The target is the ubiquitin-like domain-containing protein from Paramecium: MSKGFSLNFKNANVMTFEQENDLFAGQSIKLKFQLEESQYDLEFKVGQDVEWAKKCVAEKIDCGRNDFDLIFDGKIMPEFFSLNDIKNLKDQSIIEIRMKK

The starting binder is a nanobody, numbered sequentially along its chain: EVQLVESGGGLVQAGGSLRLSCAASGFTVSDYQMGWYRQAPGKQRVVVASIGILGGTWYPDSVKGRFTISRDNAKNTVYLQMNSLKPEDTAVYYCAKLDVWAEDGVGHWGQGTQVTVSS

Here is the predicted structure of the unmutated complex.
Amino acid sequence: MSKGFSLNFKNANVMTFEQENDLFAGQSIKLKFQLEESQYDLEFKVGQDVEWAKKCVAEKIDCGRNDFDLIFDGKIMPEFFSLNDIKNLKDQSIIEIRMKK
Amino acid sequence: EVQLVESGGGLVQAGGSLRLSCAASGFTVSDYQMGWYRQAPGKQRVVVASIGILGGTWYPDSVKGRFTISRDNAKNTVYLQMNSLKPEDTAVYYCAKLDVWAEDGVGHWGQGTQVTVSS
């Protein structure tokens, strides 16, 4: 059921088998990341953390993970939180990419 | 009603190991994101580990590979295993019940336990 790790490991980051098991637990969540007028749709497992999501977004917008913050419900999403543990975050939630500087 | 009591701190030589424990009461640790923070002398309190409701863990690069957060749901206790300790790991370590809606992402702090790593 929650054993969602697959033989097709996510290629955005190469992870150990144990890390993959821990991060892929839970349901899929699709998120919409907005940078000004652009939108980037990405899919995650709810057990993945905000750091992983930022790495994926950084690749899409071609910048460093530390060059921006992700904003949801008016607050910076801390990198150390699992997506599951961010209150009110749900499928199709809109997240602002806020560039630093 | 919420209480977090850290233990296991002490003096240890560089290269050594310590295991910190955080006994929780007033809530069930598996229902919340939990974390460990540390505050070195003259520095801000910073997160060094977190564990989510689904069991996923996170660490900053400075401790990744050396620190491991875990929990024992039967004992309502969170642990921080610290290996290969360095003098720069000297700090007061705090257990935290995390809350993304709270100002610092922390709903409740423990009292802290001192870890001193001598060279």

Every structure and outcome here comes from computational prediction of the binding interface, and none has been measured.

## Round 1: I53R

True or false: would the binder's I53R variant outperform the parent sequence, our best design so far? False, the two are predicted to tie.

In CDR2, I53 rests against the target's D85 and hydrogen bonds to it through the backbone. Arginine keeps both contacts, adding a salt bridge to D85 and a hydrogen bond to the backbone of target N84. These polar bonds may only repay the cost of shedding water and pinning down a flexible side chain. The parent sequence stays.

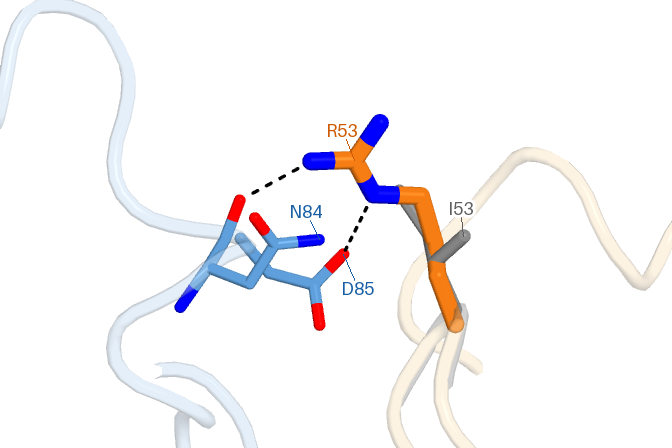
I53R beside target N84 and D85, with the old side chain in gray, the new one in orange and target residues in blue. Here and below, any dashes link polar atoms that lie close in one sampled model; the text follows the consensus of the predictions, so the two can differ.

## Round 2: V100R

Is predicted binding preserved, improved or reduced following V100R? Greatly reduced.

The binder's V100, in CDR3, makes a hydrophobic contact with target F81. With arginine there, the nanobody cannot be placed reliably on the target, so we have no new contacts to inspect. A long, charged side chain is plausibly a poor match for this greasy spot.

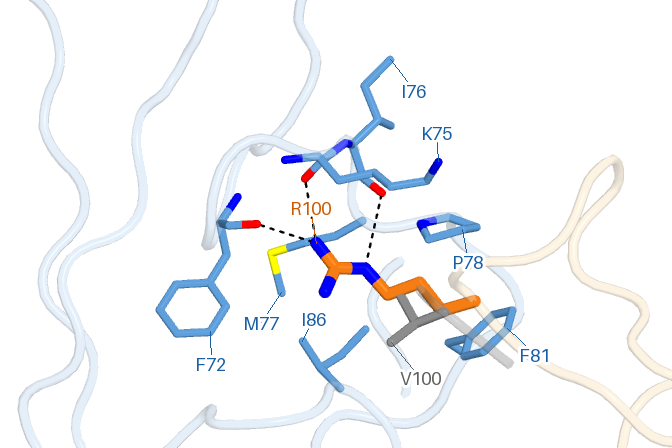
V100R with target residues including M77, P78, F81 and I86.

## Round 3: G56R

Would you expect G56R to destabilise the complex? Yes, the complex is predicted to be far less stable.

G56 sits in the binder's CDR2 and only grazes target S82. The arginine variant yields no trustworthy binding arrangement. Glycine fits tight spaces and allows backbone shapes that other residues resist, and either property could matter here.

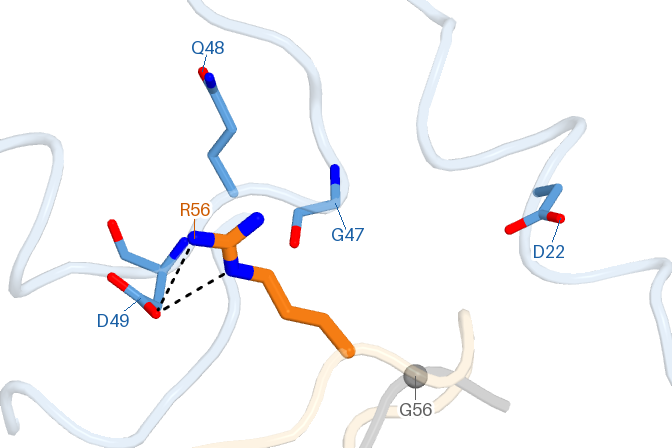
G56R with target D22, G47, Q48 and D49.

## Round 4: D99E

Which direction does predicted affinity move with D99E? Upward, by a wide margin.

This CDR3 mutation keeps the negative charge and lengthens the side chain by one carbon. Both versions merely brush target F81, so their own contacts don't explain the gain. Nearby, however, the binder's W101 leaves target D73 and picks up the hydrophobic M77 and I86. Glutamate may help the loop settle in a way that seats this tryptophan better. D99E joins the parent sequence.

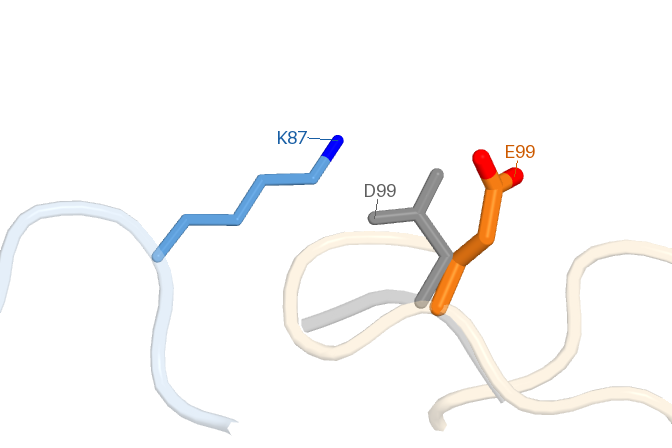
D99E shown with target K87.

## Round 5: I53R with E99 in place

Does I53R gain or lose affinity on the new parent sequence? Neither; predicted affinity is essentially unchanged.

As before, arginine preserves isoleucine's contacts with target D85, adds a salt bridge to it and bonds to the backbone of target N84. Extra interactions on paper need not add up to a better design, and I53 stays.

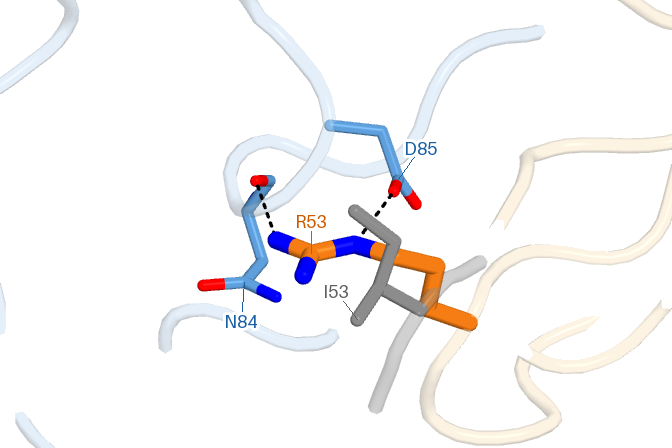
I53R next to target N84 and D85.

## Round 6: W58D

Is W58D predicted to strengthen or weaken binding? It is predicted to weaken it severely.

The binder's W58, in CDR2, lies across target D49, E51, E79 and F80 and hydrogen bonds to E51. With aspartate, the modelled complex becomes too uncertain to read. The likely trouble is twofold: a broad aromatic surface disappears, and a negative charge arrives facing an acidic patch.

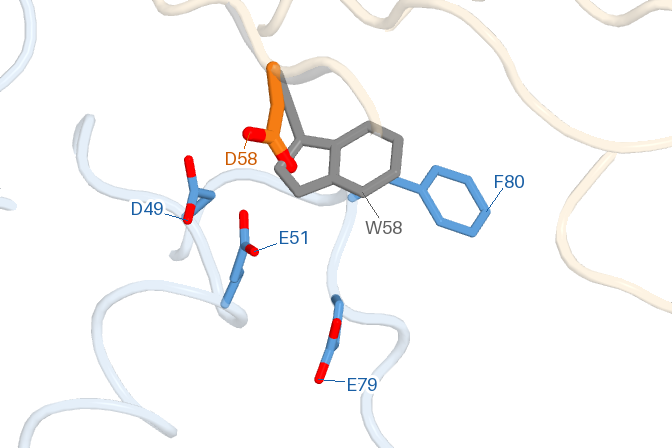
W58D laid onto the parent sequence's pose, with target D49, E51, E79 and F80.

## Round 7: V100S

True or false: would V100S beat the parent sequence at binding the target? False, it is predicted to underperform.

In the current parent sequence, V100 nestles against target P78, F81, I86 and K87. Serine retains only a glancing contact with F81. Elsewhere, binder K64 gains a salt bridge to target E51, and binder W101 reaches target F72 and P78, but these don't make up the difference. Together with V100R, this suggests that position 100 needs a nonpolar side chain.

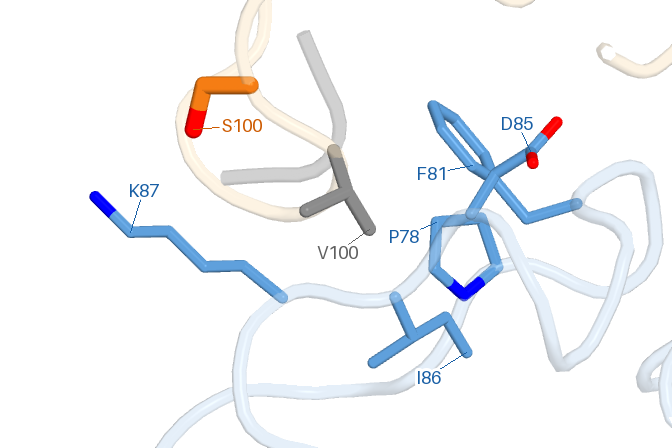
V100S among target P78, F81, D85, I86 and K87.

## Round 8: G56R with E99 in place

Does G56R preserve, improve or reduce binding in this background? It sharply reduces predicted binding.

Glycine sits just within reach of target D22, G47 and S82. This time the arginine can be placed: it lies along target G47, Q48 and D49 and forms a salt bridge with D49. Meanwhile, binder W58 loses its contact with target E79. The added bulk may disturb the neighbouring tryptophan at a cost the salt bridge cannot cover.

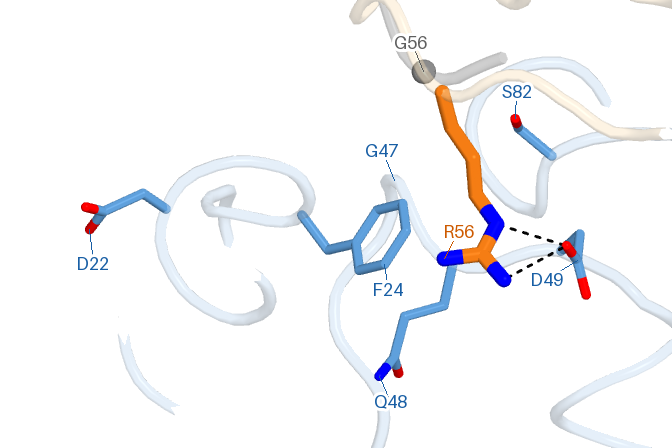
G56R with target residues including G47, Q48, D49 and S82.

## Round 9: S50G

Should we expect S50G to destabilise the complex? Yes, predicted stability falls a long way.

The binder's S50, in CDR2, hydrogen bonds to the backbone of target F80. Glycine has no hydroxyl to offer, and no dependable bound structure emerges. Losing that bond is a reasonable explanation, though a looser binder backbone could also contribute.

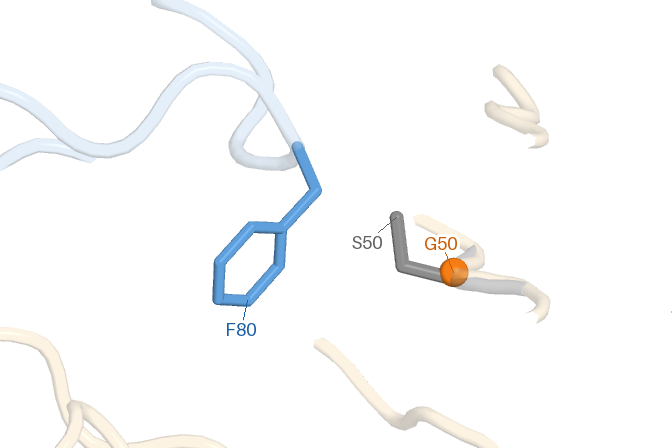
S50G superimposed on the parent sequence's pose, beside target F80.

## Round 10: L98V

Which way does computed affinity go with L98V? Steeply downward.

L98, in the binder's CDR3, presses against target F80 and F81, and valine still touches both. The losses appear nearby: binder S50 gives up its hydrogen bond to the F80 backbone, and binder Q33 stops leaning on target D85. A new contact between binder W101 and target F72 does not compensate. The shorter, beta-branched valine may shift how the two phenylalanines sit against the nanobody.

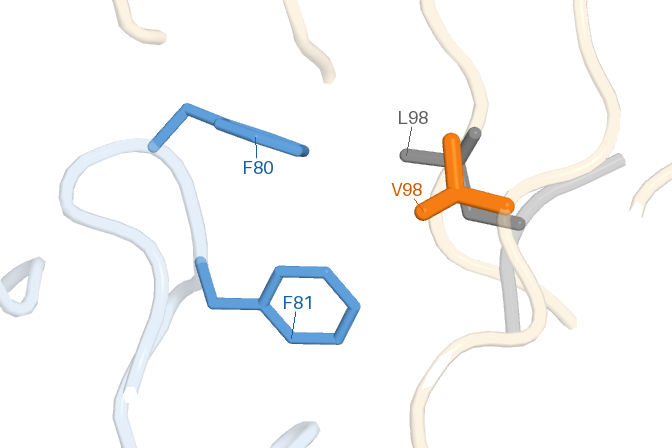
L98V against target F80 and F81.

## Round 11: S50D

Does the S50D variant gain or lose affinity? It is predicted to lose a great deal.

Serine's hydroxyl can donate a hydrogen bond to the backbone of target F80, which a charged aspartate side chain cannot do. The variant has no convincing docked position, and burying a charge beside that phenylalanine would probably be costly. With glycine also faring badly, binder position 50 seems to need a small, neutral hydrogen-bonding group.

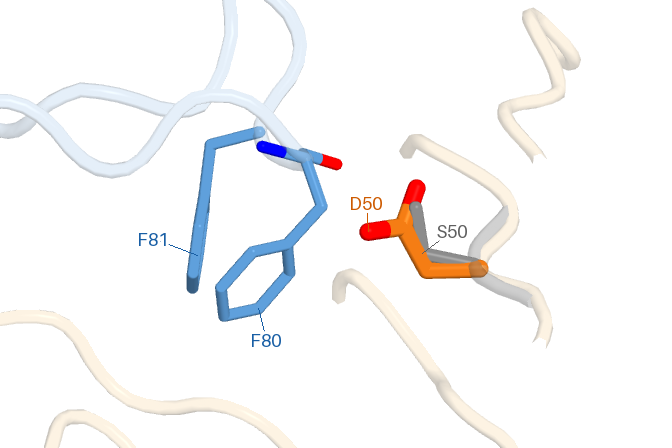
S50D overlaid on the parent sequence's pose, with target F80 and F81.

## Round 12: V100F

Is V100F predicted to strengthen or weaken binding? It is predicted to strengthen it.

Phenylalanine keeps valine's contacts with target P78, F81 and I86, lets go of K87, and extends to K75, I76 and M77. Next door, binder W101 trades target M77 for F72 and D73 and hydrogen bonds to the backbone of target K87.

A large nonpolar ring appears to fill this mostly hydrophobic surface better than valine does, which also fits the poor showing of serine and arginine. V100F is carried forward alongside D99E.

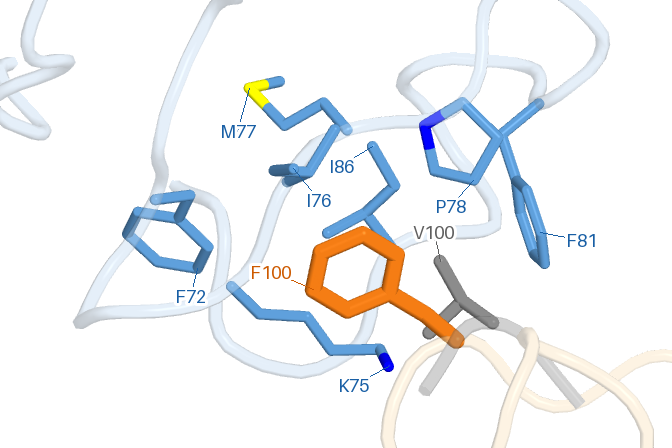
V100F among target F72, K75, I76, M77, P78, F81 and I86.

## Round 13: G105A

True or false: would G105A bind better than the updated parent sequence? False, the prediction is roughly a draw.

G105, in the binder's CDR3, skims target K75 and F81. Alanine's methyl group makes firmer contact with F81, but perhaps buries too little extra surface to matter. The mutation is tolerated and left behind.

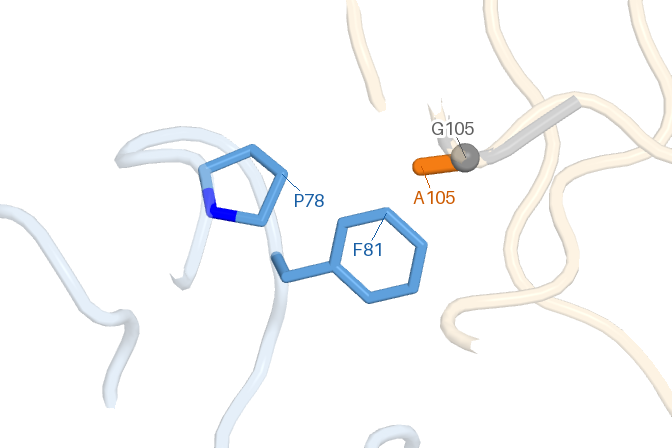
G105A near target P78 and F81.

## Round 14: Q33R

Is modelled binding preserved, improved or reduced following Q33R? Heavily reduced.

Q33, in the binder's CDR1, hydrogen bonds to the backbones of target F80 and S82 while resting on F81 and D85. Arginine keeps much of this and adds a salt bridge to D85, though its bond to S82 is no longer to the backbone.

Its neighbours lose out, however. Binder I53 drops both its packing and its backbone hydrogen bond with target D85, and binder S50 no longer lies against target F80. Arginine seems to reach D85 by disrupting a network that glutamine fits neatly.

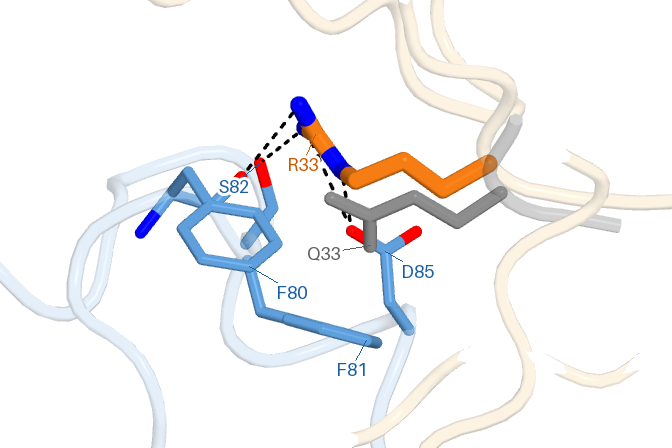
Q33R with target F80, F81, S82 and D85.

## Round 15: G52S

Would you expect G52S to destabilise the complex? No, predicted stability stays about the same.

G52, in the binder's CDR2, has only a faint contact with target D85. Serine lightly touches S82 as well, while binder L54 slips away from target V46. There seems to be room for a small side chain but little for it to do, so the parent sequence keeps glycine.

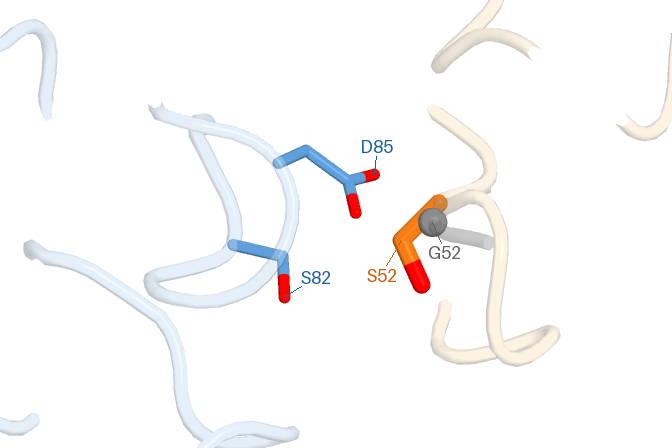
G52S beside target S82 and D85.

## Round 16: W58K

In which direction does W58K move predicted affinity? Downward, and a long way.

In this parent sequence, W58 hydrogen bonds to target E51 and lies against E51, E79 and F80. Lysine complements the acidic patch, forming salt bridges with target D49 and E51 and still touching F80. Yet the E79 contact goes, binder S50 loses its hold on target F80, and binder L54 parts from target V46. Matching the charge apparently cannot replace a rigid ring that may also brace the rest of CDR2.

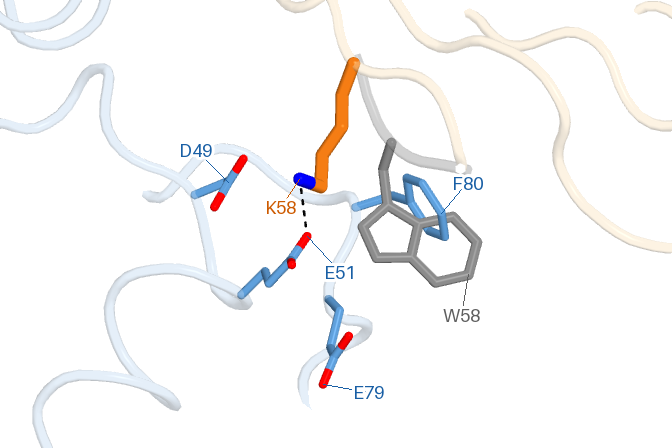
W58K facing target D49, E51, E79 and F80.

## Round 17: W58A

Does W58A gain or lose affinity for the target? It loses heavily in the prediction.

Alanine still touches target F80, but gives up tryptophan's hydrogen bond to E51 and its packing against E51 and E79. Binder F100 also loses target I76. Since acidic, basic and small neutral replacements all fare badly, the common cause is probably the loss of the indole ring itself. W58 stays.

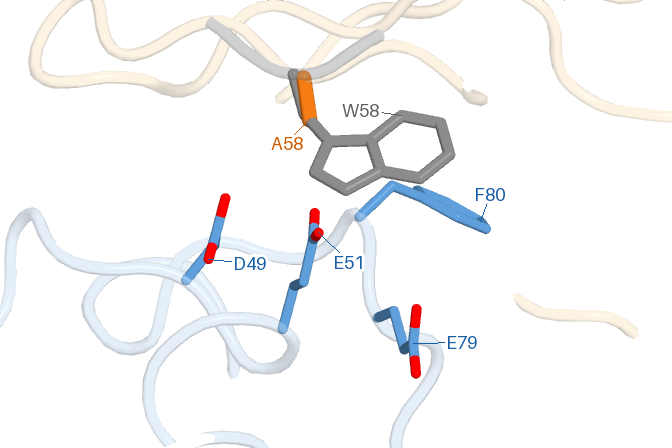
W58A with target D49, E51, E79 and F80.

## What this target wants

The best design carries D99E and V100F, and is predicted to bind far better than the starting nanobody, with a confidently modelled interface: EVQLVESGGGLVQAGGSLRLSCAASGFTVSDYQMGWYRQAPGKQRVVVASIGILGGTWYPDSVKGRFTISRDNAKNTVYLQMNSLKPEDTAVYYCAKLEFWAEDGVGHWGQGTQVTVSS

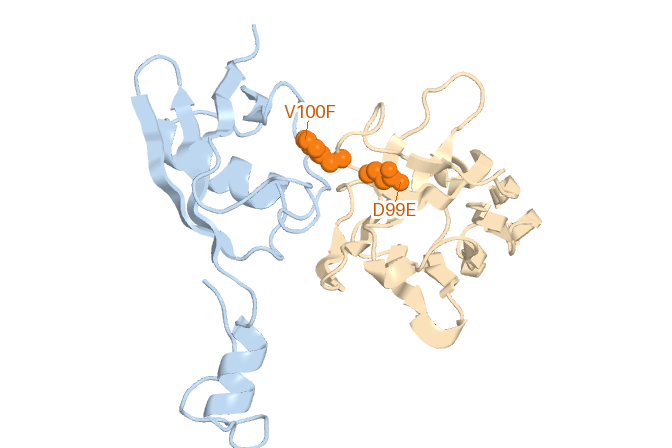
The whole final complex, with the target in pale blue, the binder in pale orange and the D99E and V100F side chains as orange spheres.

The predictions favor a binder built around the target loop that carries F80 and F81. Binder V47 and L98 supply nonpolar packing there, while the neutral Q33 and S50 hydrogen bond to the target's backbone. Beside them, binder I53 holds target D85 through a backbone bond, and binder L54 covers target V46 and N84.

Around that centre, the predictions favor large aromatic side chains: tryptophan at binder position 58 for target E51, E79 and F80, and phenylalanine at binder position 100 for target I76, M77, P78, F81 and I86, with binder W101 alongside. Glutamate is preferred to aspartate at binder position 99, probably for an indirect effect on CDR3.

In the binder, they argue against shortening L98, replacing W58 or S50, putting a polar residue at 100, or introducing arginine at 33 or 56. G52S, I53R and G105A are tolerated without benefit. Although the target offers several acidic residues, new salt bridges from binder positions 33, 53, 56 and 58 never improve predicted binding. The better bet is to fill the hydrophobic surface and keep the backbone hydrogen bonds intact.